A leucine on a helix of the target, a HalOD1 output domain-containing protein from Saliphagus, sits amid the site studied here, between a pair of aspartates and a beta strand. The binder is a nanobody. All structures and binding changes come from a computer model judging predicted interfaces, and none is measured.

Target: MDTGEVVRRRIGGAETPTTAVVTAIADVRGVETADVTPLHDSVDPDALNGLFESTSRRSRAGTVTFDHDGHRIELSFDDRMTVEVAALE

Starting nanobody: QVQLQESGGGLVQPGGSLRLSCAASGSISDNYLIGWYRQVPGKERELVATILGSSVKLFADSARGRFTISRGNAKNTVYLQMNNLKPEDTAVYYCWSINARTLTGETWGQGTQVTVSS

Predicted structure:
């Protein structure tokens, strides 16, 4: 399978970065969002949202990366916010 | 109040590498963003990279793939490893921190010059 463990999605206008991450992981794993390992095991959700808030204030492009529950999480913020989730080996 | 002190700047040839260090004084918790901005004369400071805790890393597009950021083990030190440096990386690099939960306590270092020139 050429890219079977990668999910990319846009972040909705009312959606927080943390909600978008959980939703993307659920999609990759094929589970409900309630079954996703709590994000706070890997990162403080309020701090992650604060990281986004601090950078959006400056209209800057960038990429946040971290690992959670065996997946690589990538949040990109350009003219749109996207999340990409890929399984780790 | 957190205080930040940079070191490691200098002159390097294109394609070279350089490691910057930022020592933070005082108590730094895992809810602080610590990282690097840079400023080219005549331009605004721009994000290079930051780290939250020890594992959540933010990179500007210009740094992604060439730079890495890490946090010292038991120390309040953050490192920026810059590889494959290019003339456009020439700038003053500032260490920067803020409390990510509250968005208060923003602090800047004094800056360290990085010059990439043949």
């Amino acid at each position: 399978m050429d890219t079977g463990e990668v999910v990319r999605r846009r972040i909705g206008g009312a959606e927080t970065p943390t909600t978008a991450v959980v939703t993307a992981i659920a999609d990759v794993r094929g589970v409900e969002t309630a079954d996703v390992t709590p994000l706070h095991d890997s990162v403080d959700p309020d701090a992650l949202n604060g990281l986004f808030e601090s950078t959006s204030r400056r209209s800057r492009a960038g990429t946040v990366t971290f690992d959670h529950d065996g997946h690589r999480i990538e949040l990109s913020f350009d003219d749109r916010m996207t999340v990409e989730v890929a399984a780790l080996e | 109040q957190v205080q930040l002190q940079e070191s490691g700047g200098g002159l390097v040839q294109p394609g070279g590498s350089l490691r910057l260090s930022c020592a933070a004084s005082g108590s730094i918790s895992d809810n602080y963003l610590i990282g690097w901005y840079r400023q080219v004369p005549g331009k605004e400071r721009e994000l290079v990279a930051t780290i939250l805790g020890s594992s959540v890393k933010l990179f500007a597009d210009s740094a992604r793939g060439r730079f890495t950021i890490s946090r010292g083990n038991a120390k309040n030190t953050v490192y920026l490893q810059m590889n494959n440096l290019k003339p456009e990386d020439t700038a003053v690099y500032y260490c920067w921190s803020i409390n990510a939960r509250t968005l208060t306590g923003e602090t800047w270092g004094q800056g360290t010059q990085v010059t990439v020139s043949s």

Numbering is sequential along each chain, without an antibody scheme. Each trial mutates the reference, the best nanobody so far.

Phe59 in CDR2 makes a backbone hydrogen bond with the target's Thr63. Is the Phe59 to Asn variant going to bind worse?

Prediction: Yes, worse, with no reliable pose. Asparagine could make the same backbone bond, so the ring may help hold the nanobody's strand in place.

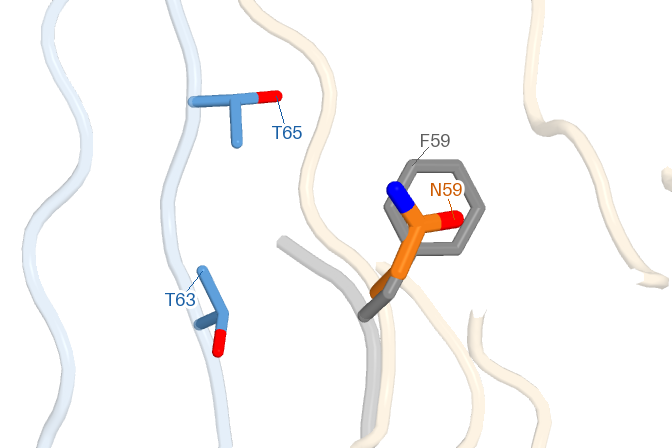
Phe59 to Asn, overlaid on the earlier pose, with the old side chain gray, the new one orange and target Thr63 and Thr65 blue. In every panel, a dashed line is a polar contact in that particular model; the text counts only contacts that most of the models share.

In CDR2, Ser55 grazes target Ser42, Thr65 and Phe66, Val56 rests on target Val43 and Phe66, and Phe59 pairs with target Thr63. Does combining Ser55 to Met, Val56 to Met and Phe59 to His tighten the hold?

Prediction: Seemingly not; the grip loosens and the pose is uncertain. The methionines may crowd the site, but no mutation can be singled out.

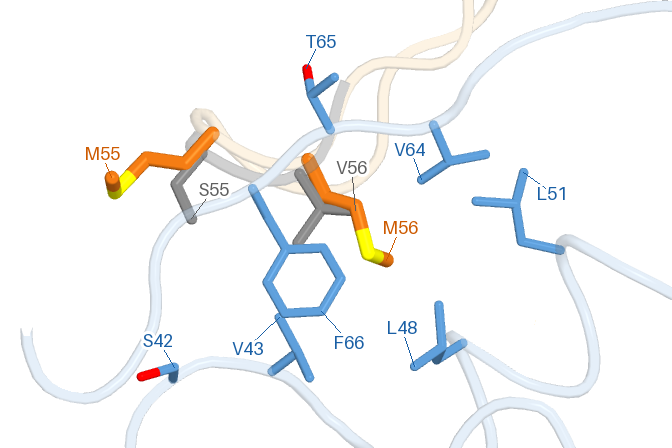
Val56 to Met and Ser55 to Met, near target Ser42, Val43 and Phe66.

Suppose Val56 to Leu alone were present, at that contact with target Val43 and Phe66. Would this be a poorer binder?

Prediction: Yes, a poorer one, without a dependable pose. Leucine is also hydrophobic, so its extra length or different branching is the likely problem.

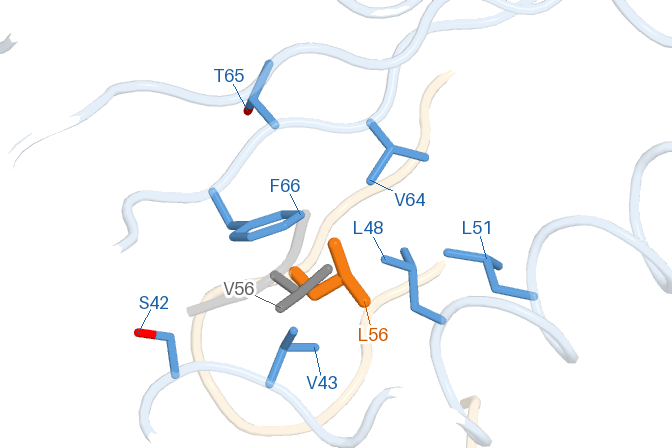
Val56 to Leu, near target Val43, Leu51 and Phe66.

Asn31 in CDR1 has no lasting target contact. Is Asn31 to Ser worth synthesizing for tighter binding?

Prediction: Yes, likely worth it, as the gain is large. Ser31 hydrogen-bonds to target Asp44, and framework Arg64 gains a hydrogen bond to target Thr63. The short hydroxyl side chain seems well placed for the carboxylate. This variant becomes the reference.

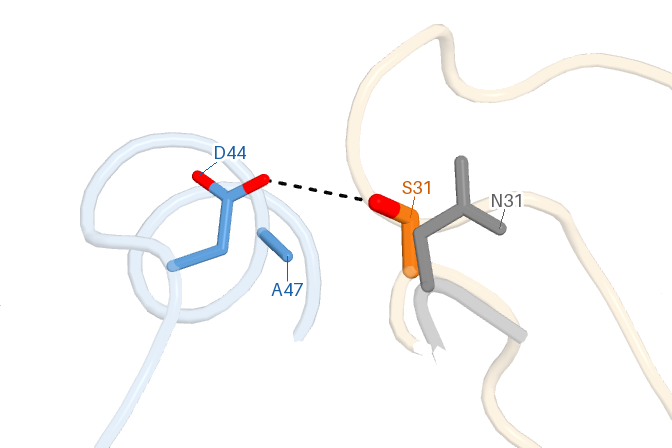
Asn31 to Ser, near target Asp44 and Ala47.

Lys57 in CDR2 pairs its backbone with target Thr65. In deciding what to keep, should we expect Lys57 to Leu to bind worse than the reference?

Prediction: Yes, far worse, and no pose is convincing. A backbone contact does not explain this sensitivity to the side chain.

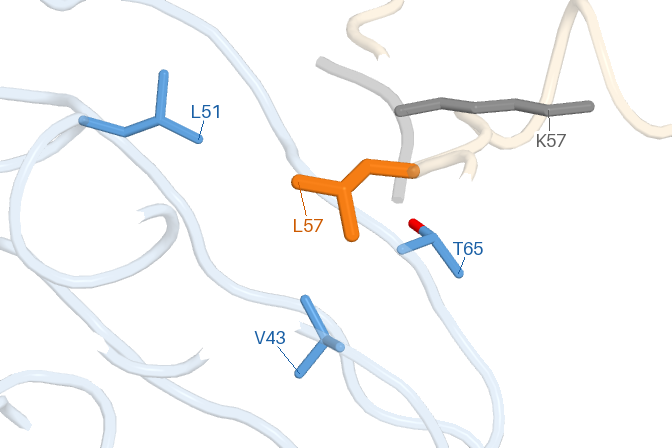
Lys57 to Leu, near target Val43, Leu51 and Thr65.

Ala100 in CDR3 sits against Ala47 on the target's helix. Is Ala100 to Ser going to bind worse?

Prediction: Yes, much worse. Ser100 only brushes target Ala47 and Gly50, and the pose shifts. The nanobody's Leu58 leaves target Thr55, its Arg64 loses the hydrogen bond to Thr63, and its Arg101 loses the salt bridge to Asp46. A hydroxyl probably suits this nonpolar patch poorly.

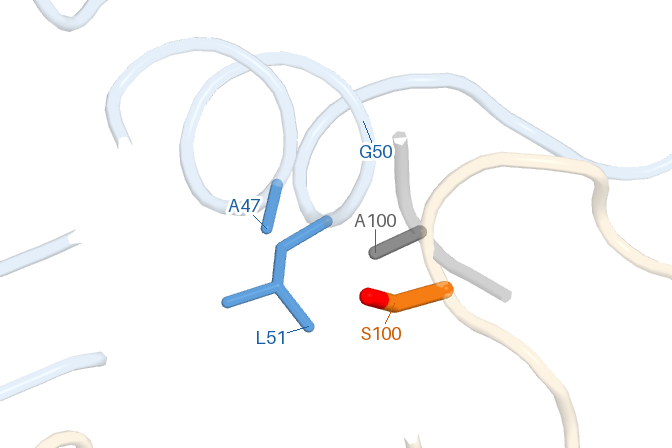
Ala100 to Ser, near target Ala47, Gly50 and Leu51.

Ile34 in CDR1 makes no steady contact, Leu58 in CDR2 lies against target Leu51, Thr55, Val64 and Phe77, and Ile98 in CDR3 skims target Ser54. Do Ile34 to Met, Leu58 to Asn and Ile98 to Leu together hold on more tightly?

Prediction: Seemingly not; the grip loosens greatly, with no trustworthy pose. An amide in a hydrophobic pocket is a plausible cause, though not isolated here.

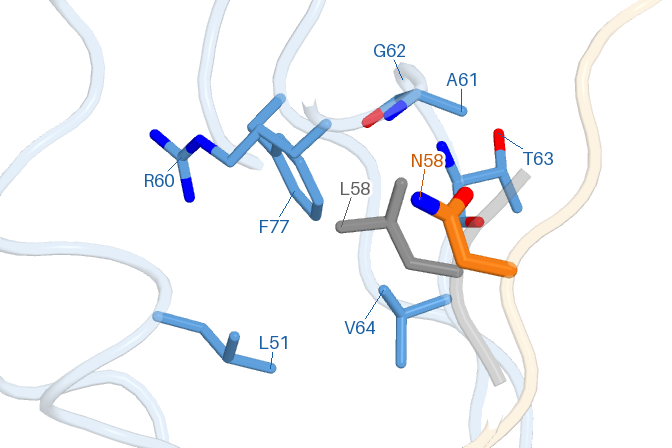
Leu58 to Asn, near target Leu51, Val64 and Phe77.

Suppose Ser55 to Gly were present, where CDR2 lightly touches target Ser42, Thr65 and Phe66. Would this be a poorer binder?

Prediction: Yes, a far poorer one, lacking a clear pose. Such light contacts explain little, but glycine may make the loop too flexible.

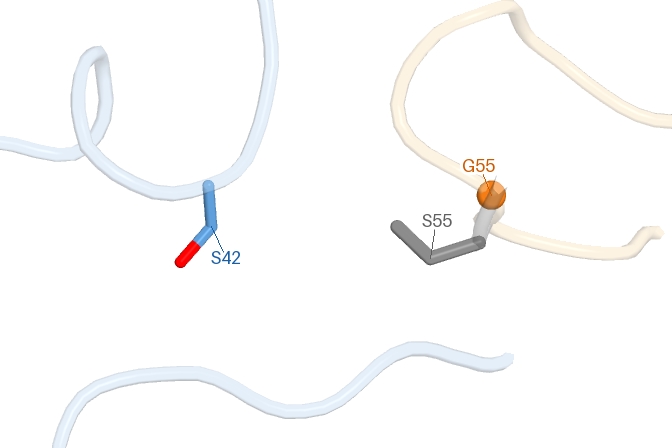
Ser55 to Gly, overlaid on the earlier pose, near target Ser42.

Leu52 in CDR2 covers target Ala47 and Leu51, Phe59 pairs with target Thr63, and Glu106 in CDR3 forms a salt bridge with target Arg58. Is a variant with Leu52 to Val, Phe59 to Gln and Glu106 to Gln worth synthesizing?

Prediction: No, it probably binds far worse, and its pose is unresolved. It shortens a hydrophobic side chain, removes a ring and neutralizes a charge, any of which could matter.

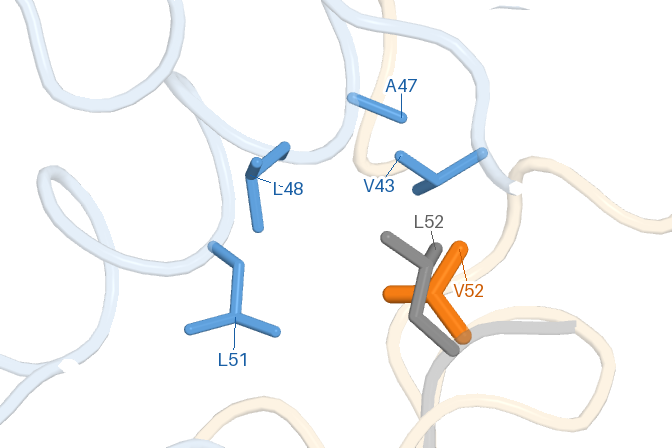
Leu52 to Val, overlaid on the earlier pose, near target Ala47 and Leu51.

Arg101 in CDR3 forms salt bridges with target Asp44 and Asp46. Should Arg101 to Tyr bind worse than the reference?

Prediction: Yes, far worse, with no credible pose. Tyrosine lacks the positive charge that this acidic pair appears to need.

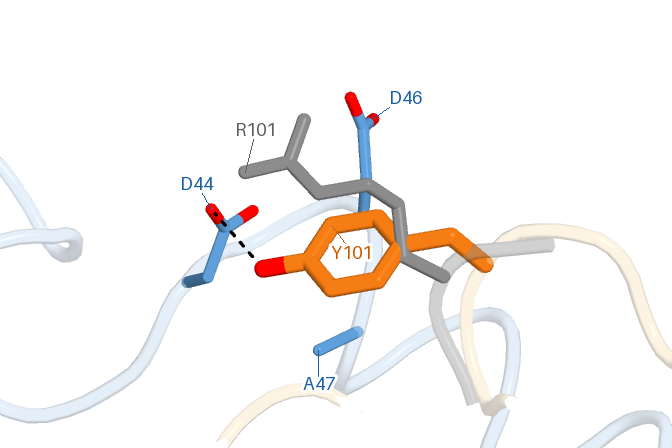
Arg101 to Tyr, near target Asp44, Asp46 and Ala47.

Leu103 in CDR3 leans on target Gly50 and Glu53. Is Leu103 to Trp going to bind worse?

Prediction: Yes, worse. Trp103 touches target Gly50 and Leu51, while the nanobody's Leu52 loses contact with Leu51. The bulky ring seems to displace useful packing.

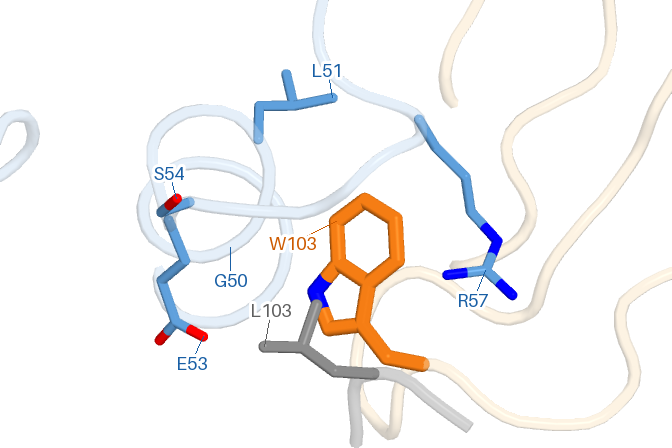
Leu103 to Trp, near target Gly50, Leu51 and Glu53.

Val56 still rests on target Val43 and Phe66. With Ser31 now in the nanobody, does Val56 to Leu hold on more tightly?

Prediction: Seemingly not; its grip loosens sharply and the pose is again uncertain. This spot appears to prefer compact valine in either background.

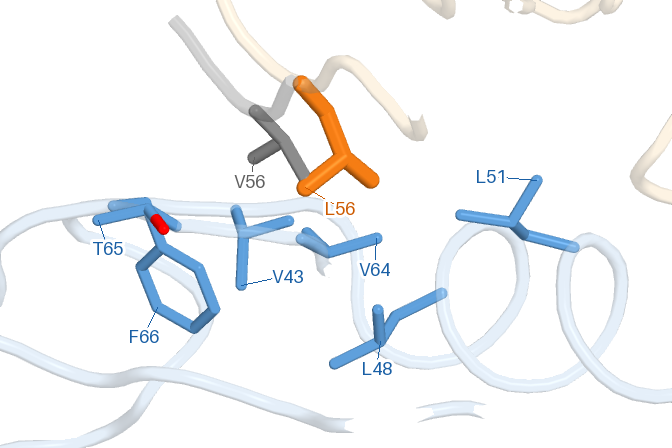
Val56 to Leu, near target Val43, Val64 and Phe66.

Suppose Leu58 to Ser were present, in the pocket of target Leu51, Thr55, Val64 and Phe77. Would this be a poorer binder?

Prediction: Yes, a much poorer one, with no firm pose. Small, polar serine presumably leaves the hydrophobic pocket unfilled.

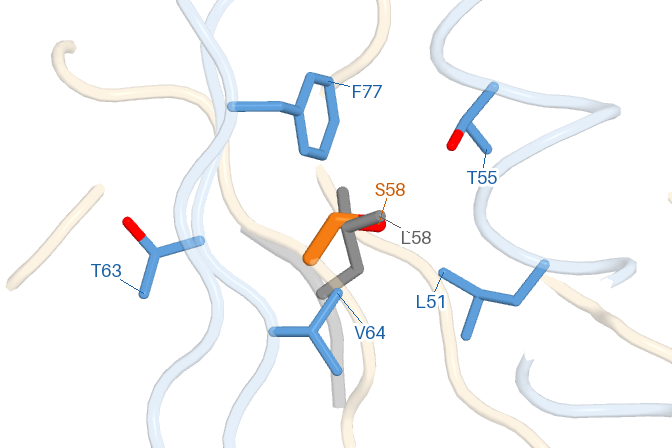
Leu58 to Ser, overlaid on the earlier pose, near target Leu51, Val64 and Phe77.

Leu33 in CDR1 presses on target Leu51. Is Leu33 to Ala worth synthesizing for tighter binding?

Prediction: Yes, likely worth it, by a wide margin. Ala33 hardly reaches Leu51, but the nanobody's Ala100 now meets that residue and its Arg101 rests on target Ala47, although its Leu103 leaves target Glu53. Removing bulk may let CDR3 settle against the helix. This variant becomes the reference.

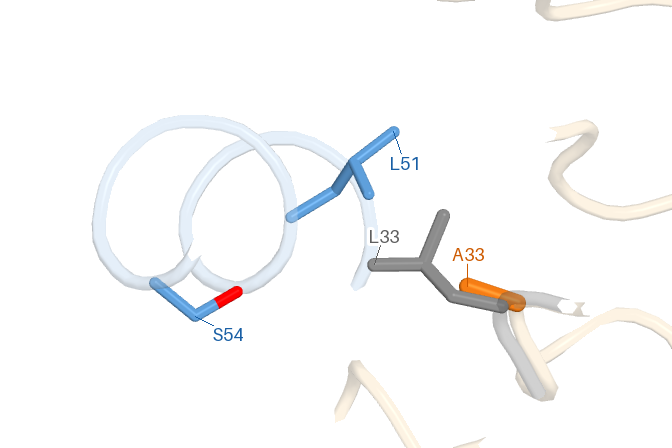
Leu33 to Ala, near target Leu51 and Ser54.

Ile28 in CDR1 has no steady contact, Lys57 pairs with target Thr65, and Leu58 touches target Leu51, Thr55, Gly62, Thr63, Val64 and Phe77. Should Ile28 to Leu, Lys57 to Phe and Leu58 to Val together bind worse than the reference?

Prediction: No, they should bind better, and all three are carried forward. Leu28 still makes no steady contact, Phe57 keeps the backbone bond, and Val58 keeps the pocket but releases Gly62 and Thr63. The nanobody's Leu47 gains target Phe77 and its Trp96 gains target Ser54, while its Ser31 loses the bond to Asp44. Valine and phenylalanine both suit beta strands, which may help, but the credit cannot be divided.

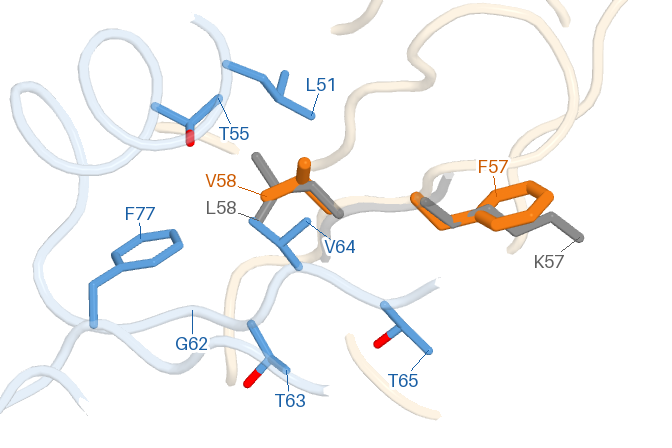
Leu58 to Val and Lys57 to Phe, near target Leu51, Val64, Thr65 and Phe77.

Leu52 covers target Ala47 and Leu51. Is Leu52 to Lys going to bind worse?

Prediction: Yes, far worse, without a reliable pose. Burying a charge against this nonpolar helix face is probably costly.

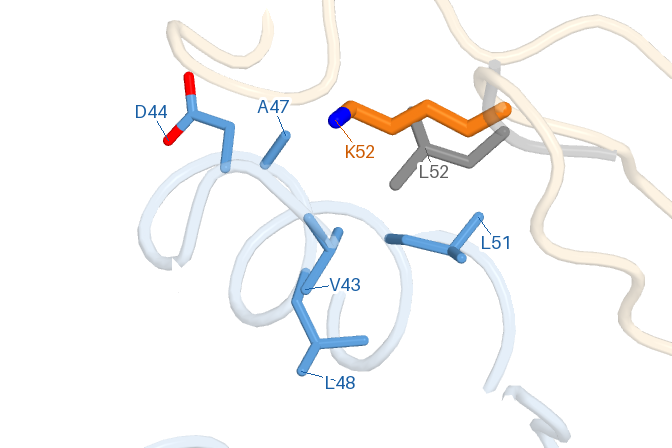
Leu52 to Lys, overlaid on the earlier pose, near target Ala47 and Leu51.

The best design overall carries Ile28 to Leu, Asn31 to Ser, Leu33 to Ala, Lys57 to Phe and Leu58 to Val. It is predicted to bind far better than the start, with a confidently modelled interface.

Final nanobody: QVQLQESGGGLVQPGGSLRLSCAASGSLSDSYAIGWYRQVPGKERELVATILGSSVFVFADSARGRFTISRGNAKNTVYLQMNNLKPEDTAVYYCWSINARTLTGETWGQGTQVTVSS

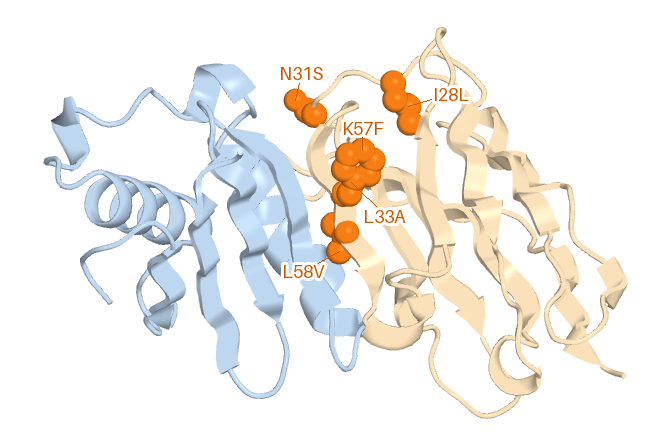
The final complex, with the target pale blue, the nanobody pale orange and the mutated side chains as orange spheres.

What does this target want from a binder?

The predictions favor closely fitted hydrophobic side chains around target Leu51: the nanobody's Leu52 and Ala100 on the helix, Val56 beside target Val43 and Phe66, and valine or leucine at 58 against target Val64 and Phe77. They also favor small residues in CDR1, alanine at 33 and serine at 31, though the serine's hydrogen bond does not persist.

Nanobody positions 57 and 59 pair their backbones with target Thr65 and Thr63. Phenylalanine is favored at 59, while 57 accepts lysine or, alongside other mutations, phenylalanine. Complementary charges ring the core: the nanobody's Arg101 meets target Asp44 and Asp46, its Glu106 meets Arg58, its Glu46 meets Arg60, and its Arg64 meets Glu74. Of these, only Arg101 is tested alone.

The predictions disfavor polar or charged replacements at nanobody positions 52, 58, 59 and 100, extra bulk at 56 and 103, glycine at 55, leucine at 57, and loss of the positive charge at 101.